A tyrosine on a strand near the N terminus sits in the middle of this binding site, between the rest of its strand and a set of helical side chains, most of them hydrophobic. It belongs to the target, a RelE/StbE family mRNA interferase toxin from a type II toxin-antitoxin system in candidate phyla bacteria. The binder is a nanobody, numbered sequentially along its chain rather than by an antibody scheme. Every structure and effect on binding here is a computational prediction, and none has been measured.

Target sequence: MTIFYAKRFLKQYQKAPKYIHESFDERLKLFLENRSHPSLHYHPLHGPFEGKVSINVTGDWRTIFLEEKNGDLRFFAIGTHSELYK

Starting nanobody: QVQLVESGGGSVQAGGSLRLSCAASGTTFNIIQMGWFRQAPGKEREGVAALDRIARFTYYADSVKGRFTVSLDNAKNTVYLQMNSLKPEDTALYYCAAATPSNVRFSIESDYDYWGQGTQVTVSA

Modelled complex:
């Protein structure tokens, strides 16, 4: 499994506070252990993010990624709900 | 401009341990992944281990899994390779490498932008 990051994700991640970085690491570990864990709020997206999925980083922050068939992950965005779905 | 400086190489008997260090300096904020390659005499350089700085996700070649551990000290911009249970076949010149773009495959040399000069590890039987 390889993890890839889009430029948008990297920019948003760089600007995010430290507690978001720490929560992202914890959420990703939880996702890899149990992608259906209720606290993740894993769900498919539609519209501009068609084919991608969302999980919670915190109560307000989300991360958006693609699960490739080979098990690879591709992260596209991270931000607050309002920033991502304007 | 990123500079990578390796240290910690040396000679050890089989079964021994060594810890390699790679300090990154310069414009390091864009480095996504840091890793280790090695080249034994007469062989092609191969990927050994790498660490994704975003997710702290680690990658290992099958030949070193369970024996080698890669880790990161973000405060010092330094990646480490702890090598335990060393074997004569681990003898090689070990290179630190760093990548700034997305889509980095841990064992693919051309995906890495910056390289150290290498540190020798010699494991005697």
């Amino acid at each position: 499994m390889t993890i890839f990051y889009a430029k948008r994700f990297l920019k948003q991640y760089q600007k995010a506070p430290k507690y978001i970085h720490e929560s992202f690491d914890e959420r990703l570990k939880l996702f890899l252990e149990n992608r259906s864990h209720p606290s993740l709020h894993y769900h498919p997206l539609h519209g501009p993010f068609e084919g991608k999925v969302s999980i919670n980083v915190t109560g307000d922050w989300r991360t958006i990624f693609l699960e490739e068939k080979n098990g690879d992950l591709r992260f596209f965005a991270i931000g607050t709900h309002s920033e991502l779905y304007k | 401009q990123v500079q990578l400086v390796e240290s910690g190489g040396g000679s050890v008997q089989a079964g021994g341990s060594l810890r390699l260090s790679c300090a990154a300096s310069g414009t390091t904020f864009n480095i996504i992944q840091m890793g280790w390659f090695r080249q034994a005499p007469g062989k092609e350089r191969e990927g050994v281990a790498a660490l994704d700085r975003i997710a702290r996700f680690t990658y290992y070649a099958d030949s070193v899994k369970g024996r080698f551990t890669v880790s990161l000290d973000n405060a010092k911009n330094t990646v480490y390779l702890q090598m335990n249970s060393l074997k004569p076949e681990d003898t090689a010149l070990y290179y630190c490498a760093a990548a700034t773009p997305s889509n980095v495959r841990f064992s693919i040399e051309s995906d890495y932008d910056y390289w150290g000069q290498g540190t020798q590890v010699t494991v005697s039987a």

The tyrosine is target Y5. At the outset, the binder's CDR2 covers it with D52 and I54 and extends toward the target's N terminus with F57 and Y59, while CDR3 meets the same strand through S102 and N103. Each variant is compared with the template, the best design so far. Mutations are always in the binder.

The pair F57Q and Y59L ranks far worse. In the template, F57 lies against target M1, I3 and L32, while Y59 rests on T2 and hydrogen bonds to the backbone of I3. Both rings and the hydroxyl go at once, and no reliable complex is predicted, so neither mutation can be blamed alone.

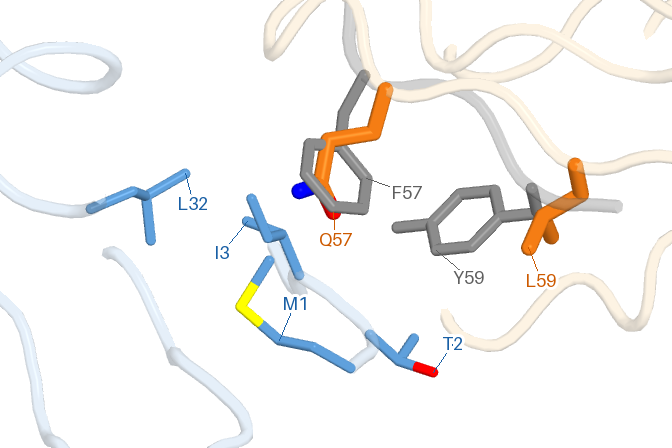
F57Q and Y59L near target M1, T2, I3 and L32, with old side chains gray, new ones orange and target residues blue. These views use one predicted model apiece and draw its polar contacts as dashes; the text counts only contacts that most of the models share.

With F57K alone, predicted binding is greatly reduced, and the model cannot place the binder with confidence. A flexible, charged lysine is probably a poor substitute for a ring on the greasy patch of target M1, I3 and L32.

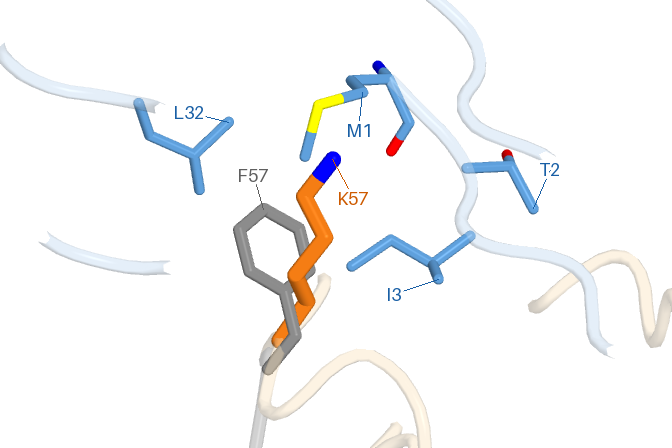
F57K, laid onto the template's pose, beside target M1, T2, I3 and L32.

A55N is expected to give a much weaker binder. This CDR2 alanine only grazes target I3, Y5, F24, D25 and L28, yet the variant has no dependable pose. A residue with light contacts may still be hemmed in, leaving little room for a larger, polar amide.

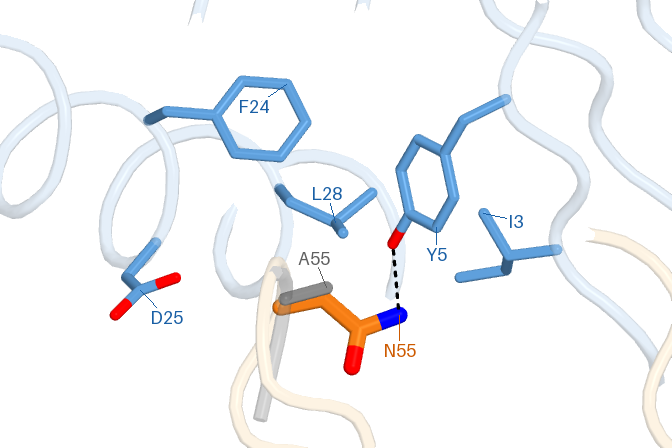
A55N among target I3, Y5, F24, D25 and L28.

In CDR3, S102T with V104N also ranks far worse. Binder S102 touches target Y5 and hydrogen bonds to its backbone, while V104 brushes T2 and F4. The pose becomes uncertain, and either threonine's extra methyl or asparagine's polarity could be responsible.

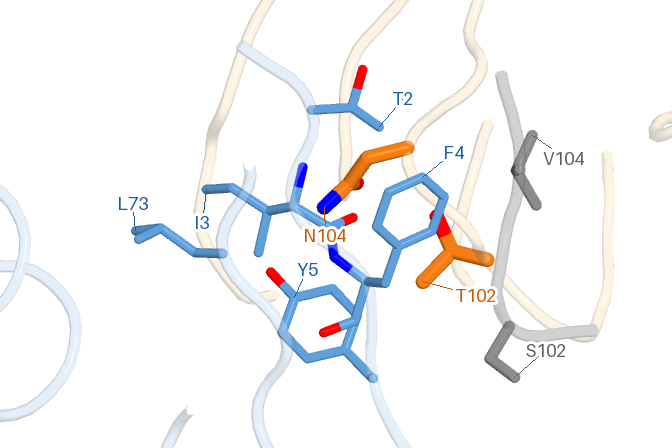
S102T and V104N, laid onto the template's pose, near target T2, I3, F4, Y5 and L73.

Combining D52V and N103M is predicted to impair binding severely, with no convincing complex. Binder D52 hydrogen bonds to target Y5, and N103 lies on F4 and hydrogen bonds to R74. The hydrophobic replacements can keep neither side-chain bond, though their separate costs are unknown.

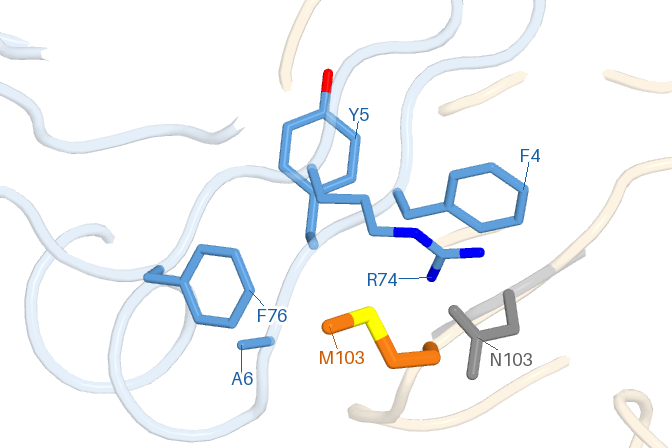
N103M near target F4, Y5, A6, R74 and F76.

I54W ranks far below the template. The isoleucine nestles among target Y5, F9, L10 and Y13, and its backbone hydrogen bonds to Y13. Tryptophan yields no trustworthy pose, perhaps because its broad ring does not fit this hollow.

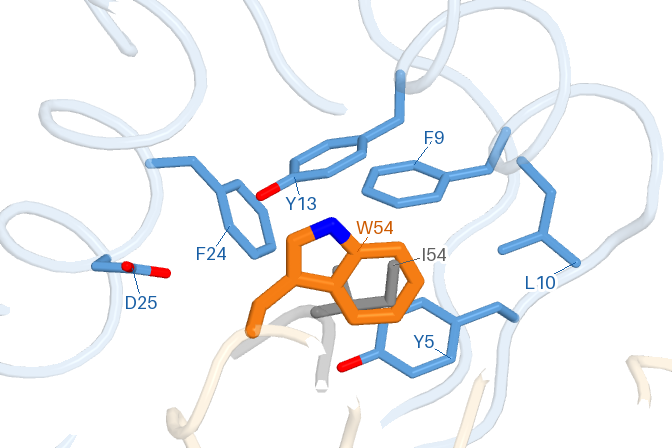
I54W, laid onto the template's pose, among target Y5, F9, L10, Y13, F24 and D25.

For F57W with Y59H, predicted binding falls sharply and the pose is again unresolved. Both positions stay aromatic, but tryptophan adds bulk against target M1, I3 and L32, and histidine may be too short to reach the I3 backbone. Having rings at both positions is apparently not enough.

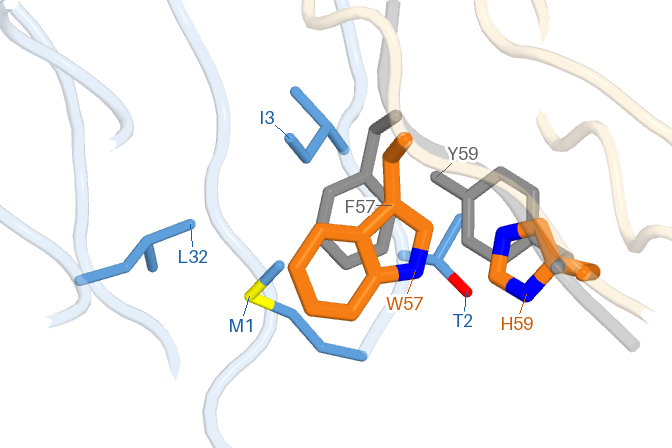
F57W and Y59H beside target M1, T2, I3 and L32.

S102G is predicted to improve binding greatly, and this variant becomes the template. Glycine gives up the serine's hydrogen bond and packing with target Y5 and makes no lasting contact itself. However, binder P101 now meets target L10, and R105 meets F4. Removing the side chain probably lets CDR3 settle in a way that is worth more than the lost bond.

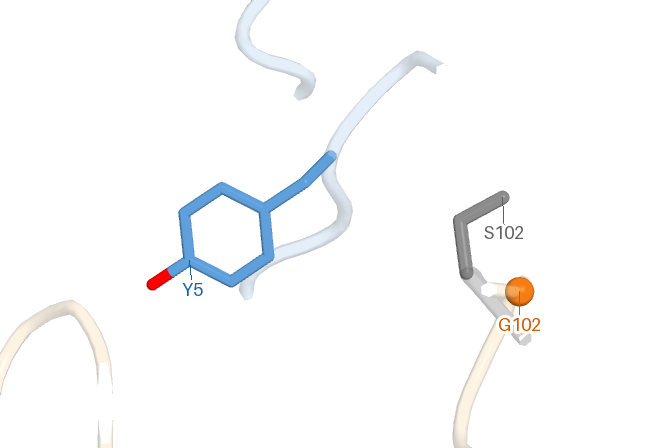
S102G next to target Y5.

On this new template, D52N ranks far worse, with no reliable pose. Asparagine is about the size of aspartate and could in principle still hydrogen bond to target Y5, so the contacts do not explain such a large drop. The charge or the second acceptor oxygen may matter.

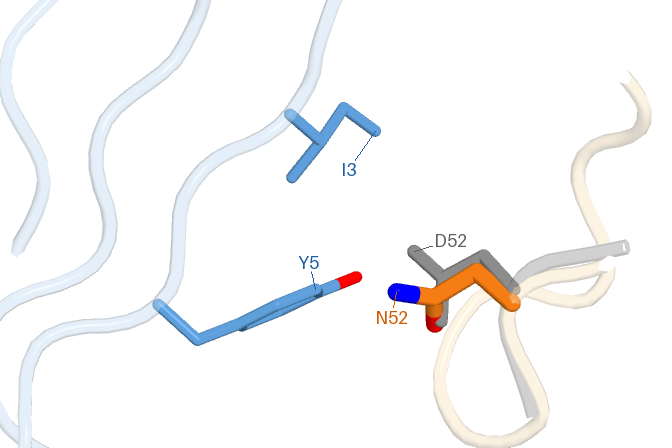
D52N beside target I3 and Y5.

Y59K greatly reduces predicted binding. The tyrosine's packing on target T2 and its bond to the I3 backbone give way to a lysine that merely skims M1 and T2. Binder I32 gains contact with target Y5 and L10, but N103 loses its bond to R74 and R105 leaves F4. The tyrosine may therefore help hold the whole nanobody in register with the strand.

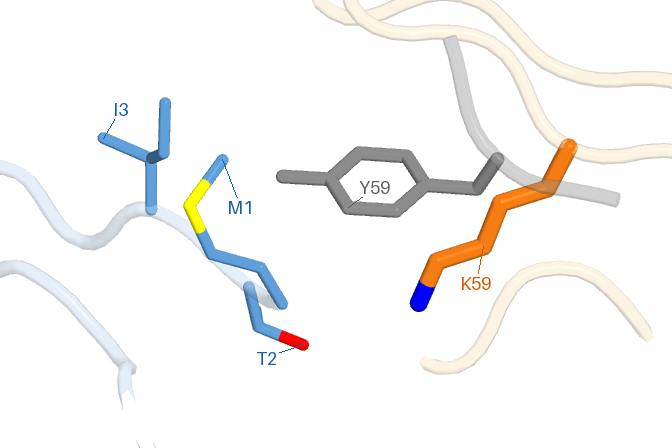
Y59K near target M1, T2 and I3.

The variant carrying D52N and R56T is expected to be a far weaker binder and cannot be placed reliably. Binder R56, which forms a salt bridge with target D25 in the starting design, only just reaches it in this template. Since D52N alone has a similar effect, little can be learned about R56T.

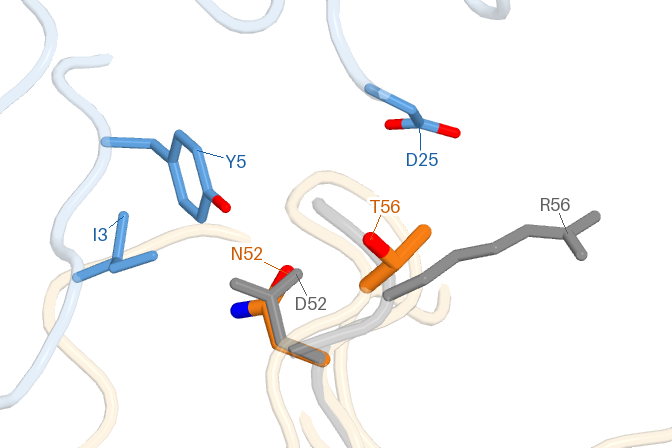
D52N and R56T, laid onto the template's pose, near target I3, Y5 and D25.

F57Y ranks better and joins S102G in the template. Tyrosine covers target M1, I3 and L32 just as phenylalanine does, preserving the ring that lysine lacks. Its hydroxyl makes no evident new bond, so the contacts leave the gain unexplained.

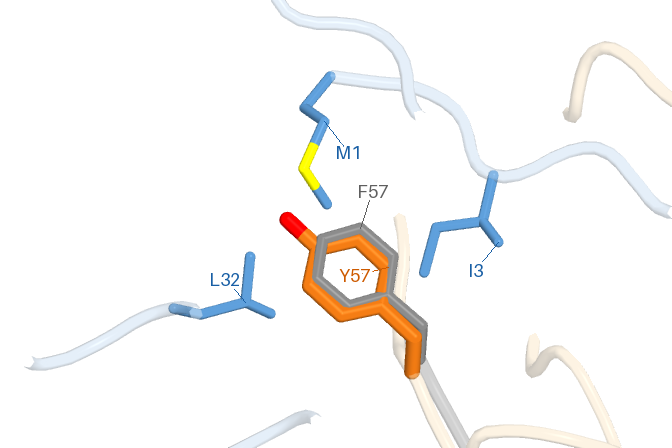
F57Y against target M1, I3 and L32.

In CDR1, I32V reduces predicted binding. The template's isoleucine rests on target L10, whereas valine, one carbon shorter, keeps no stable contact. It seems to fall short with the surrounding loops as they stand.

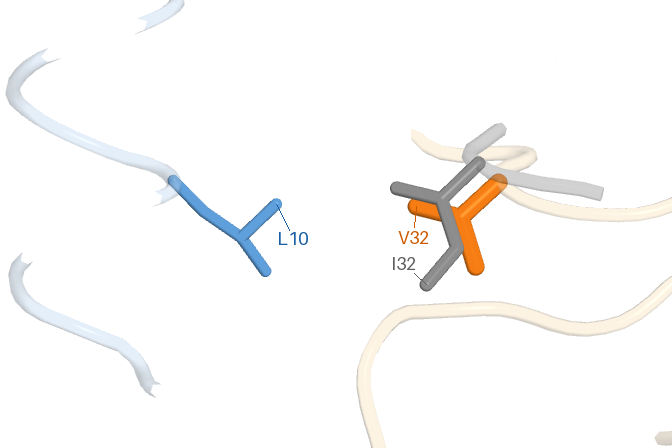
I32V near target L10.

Together, R56D and Y59F rank far worse, and no credible pose emerges. Binder R56 lies against target D25 in this template, so aspartate would bring like charges together. Phenylalanine lacks the hydroxyl that presumably bonds to the I3 backbone, and either change could be costly.

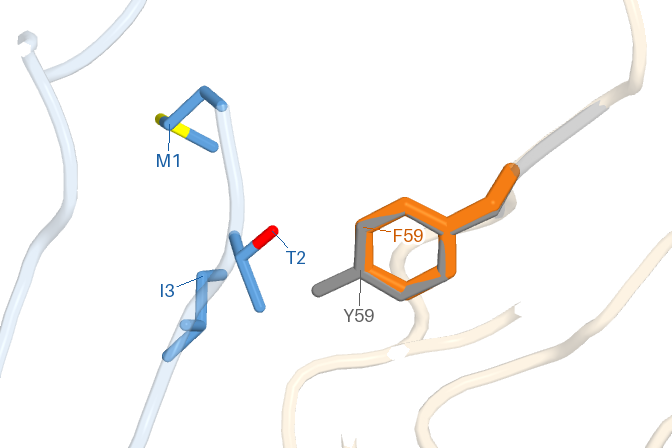
Y59F, laid onto the template's pose, near target M1, T2 and I3.

I54F is predicted to impair binding heavily and leaves the binder's position in doubt. As with tryptophan, a flat ring replaces a branched side chain among target Y5, F9, L10 and Y13. Shape appears to matter here beyond hydrophobicity.

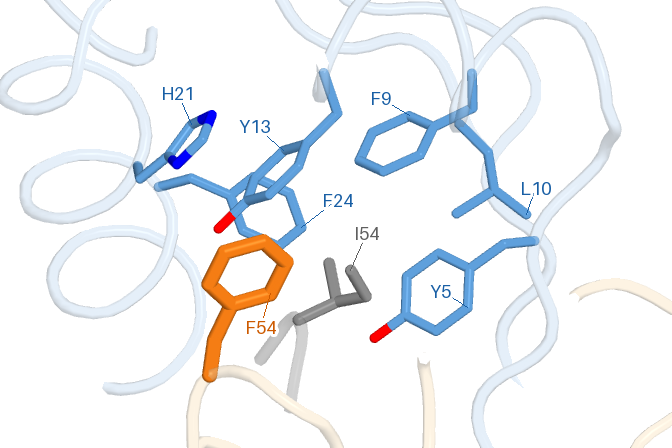
I54F, laid onto the template's pose, among target Y5, F9, L10, Y13, H21 and F24.

I54A with Y59F ranks far worse as well, without a dependable complex. Alanine would leave the hollow by target Y5 and F9 underfilled, and phenylalanine again cannot bond to the I3 backbone. The two effects cannot be separated.

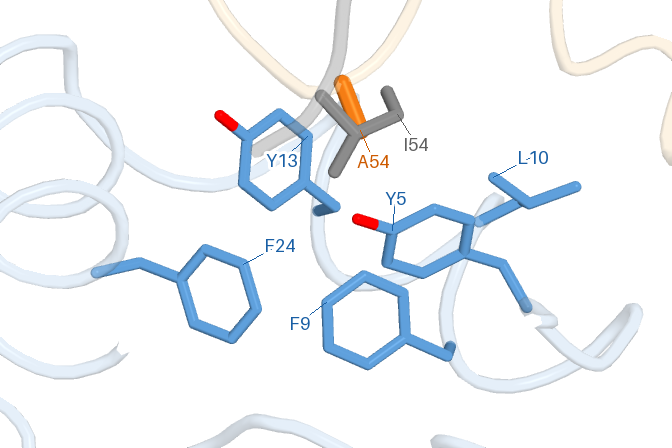
I54A among target Y5, F9, L10, Y13 and F24.

When I32V is paired with P101G, predicted binding is improved, and both mutations enter the template. Glycine barely reaches target L10, where the proline packed, but V32 now contacts both Y5 and L10. Binder G102 gains a backbone-to-backbone hydrogen bond with Y5, while I54 loses contact with L10 and N103 with F4. Because I32V alone ranks worse on the same template, the gain appears to need P101G, although that mutation is never tested by itself. Adjacent glycines may let CDR3 approach the strand and bring the shorter valine within reach.

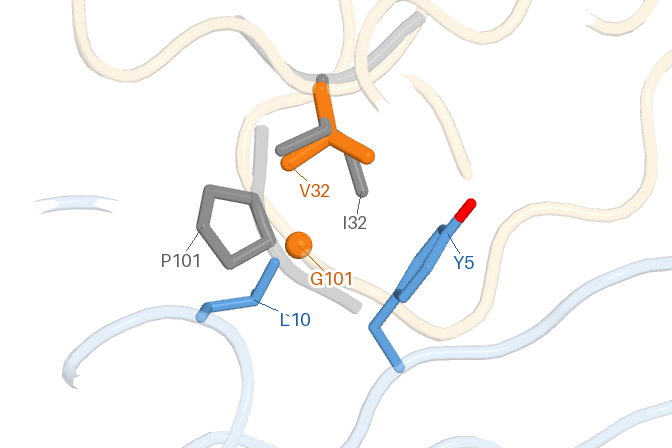
I32V and P101G near target Y5 and L10.

This variant is the best overall. It carries I32V, F57Y, P101G and S102G, ranks far better than the starting nanobody, and has a confidently predicted interface.

Final nanobody: QVQLVESGGGSVQAGGSLRLSCAASGTTFNIVQMGWFRQAPGKEREGVAALDRIARYTYYADSVKGRFTVSLDNAKNTVYLQMNSLKPEDTALYYCAAATGGNVRFSIESDYDYWGQGTQVTVSA

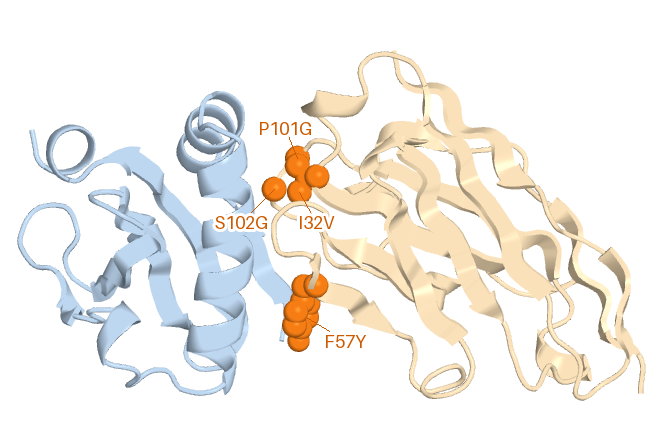
The final complex, with the target pale blue, the binder pale orange and side chains that differ from the start as orange spheres.

The predictions favor a binder that surrounds target Y5, with aspartate at binder position 52 to hydrogen bond to it and isoleucine at 54 to fit among Y5, F9, Y13 and F24. Along the strand, they favor tyrosine at 57 over target M1, I3 and L32, and tyrosine at 59 to reach the I3 backbone. Glycine suits position 102, and a second glycine at 101 does well together with valine at 32, which covers target Y5 and L10. Around this core, the best design has binder F29 and N30 on target Q14, R56 on D25, N103 on R74 and R105 on F4, though their individual worth is untested.

The predictions disfavor large rings at 54, asparagine at 52 or 55, lysine at 57 or 59, and shortening residue 32 on its own. Overall, they favor a CDR2 kept close to its starting chemistry and a CDR3 with small, flexible residues where it meets the target's strand.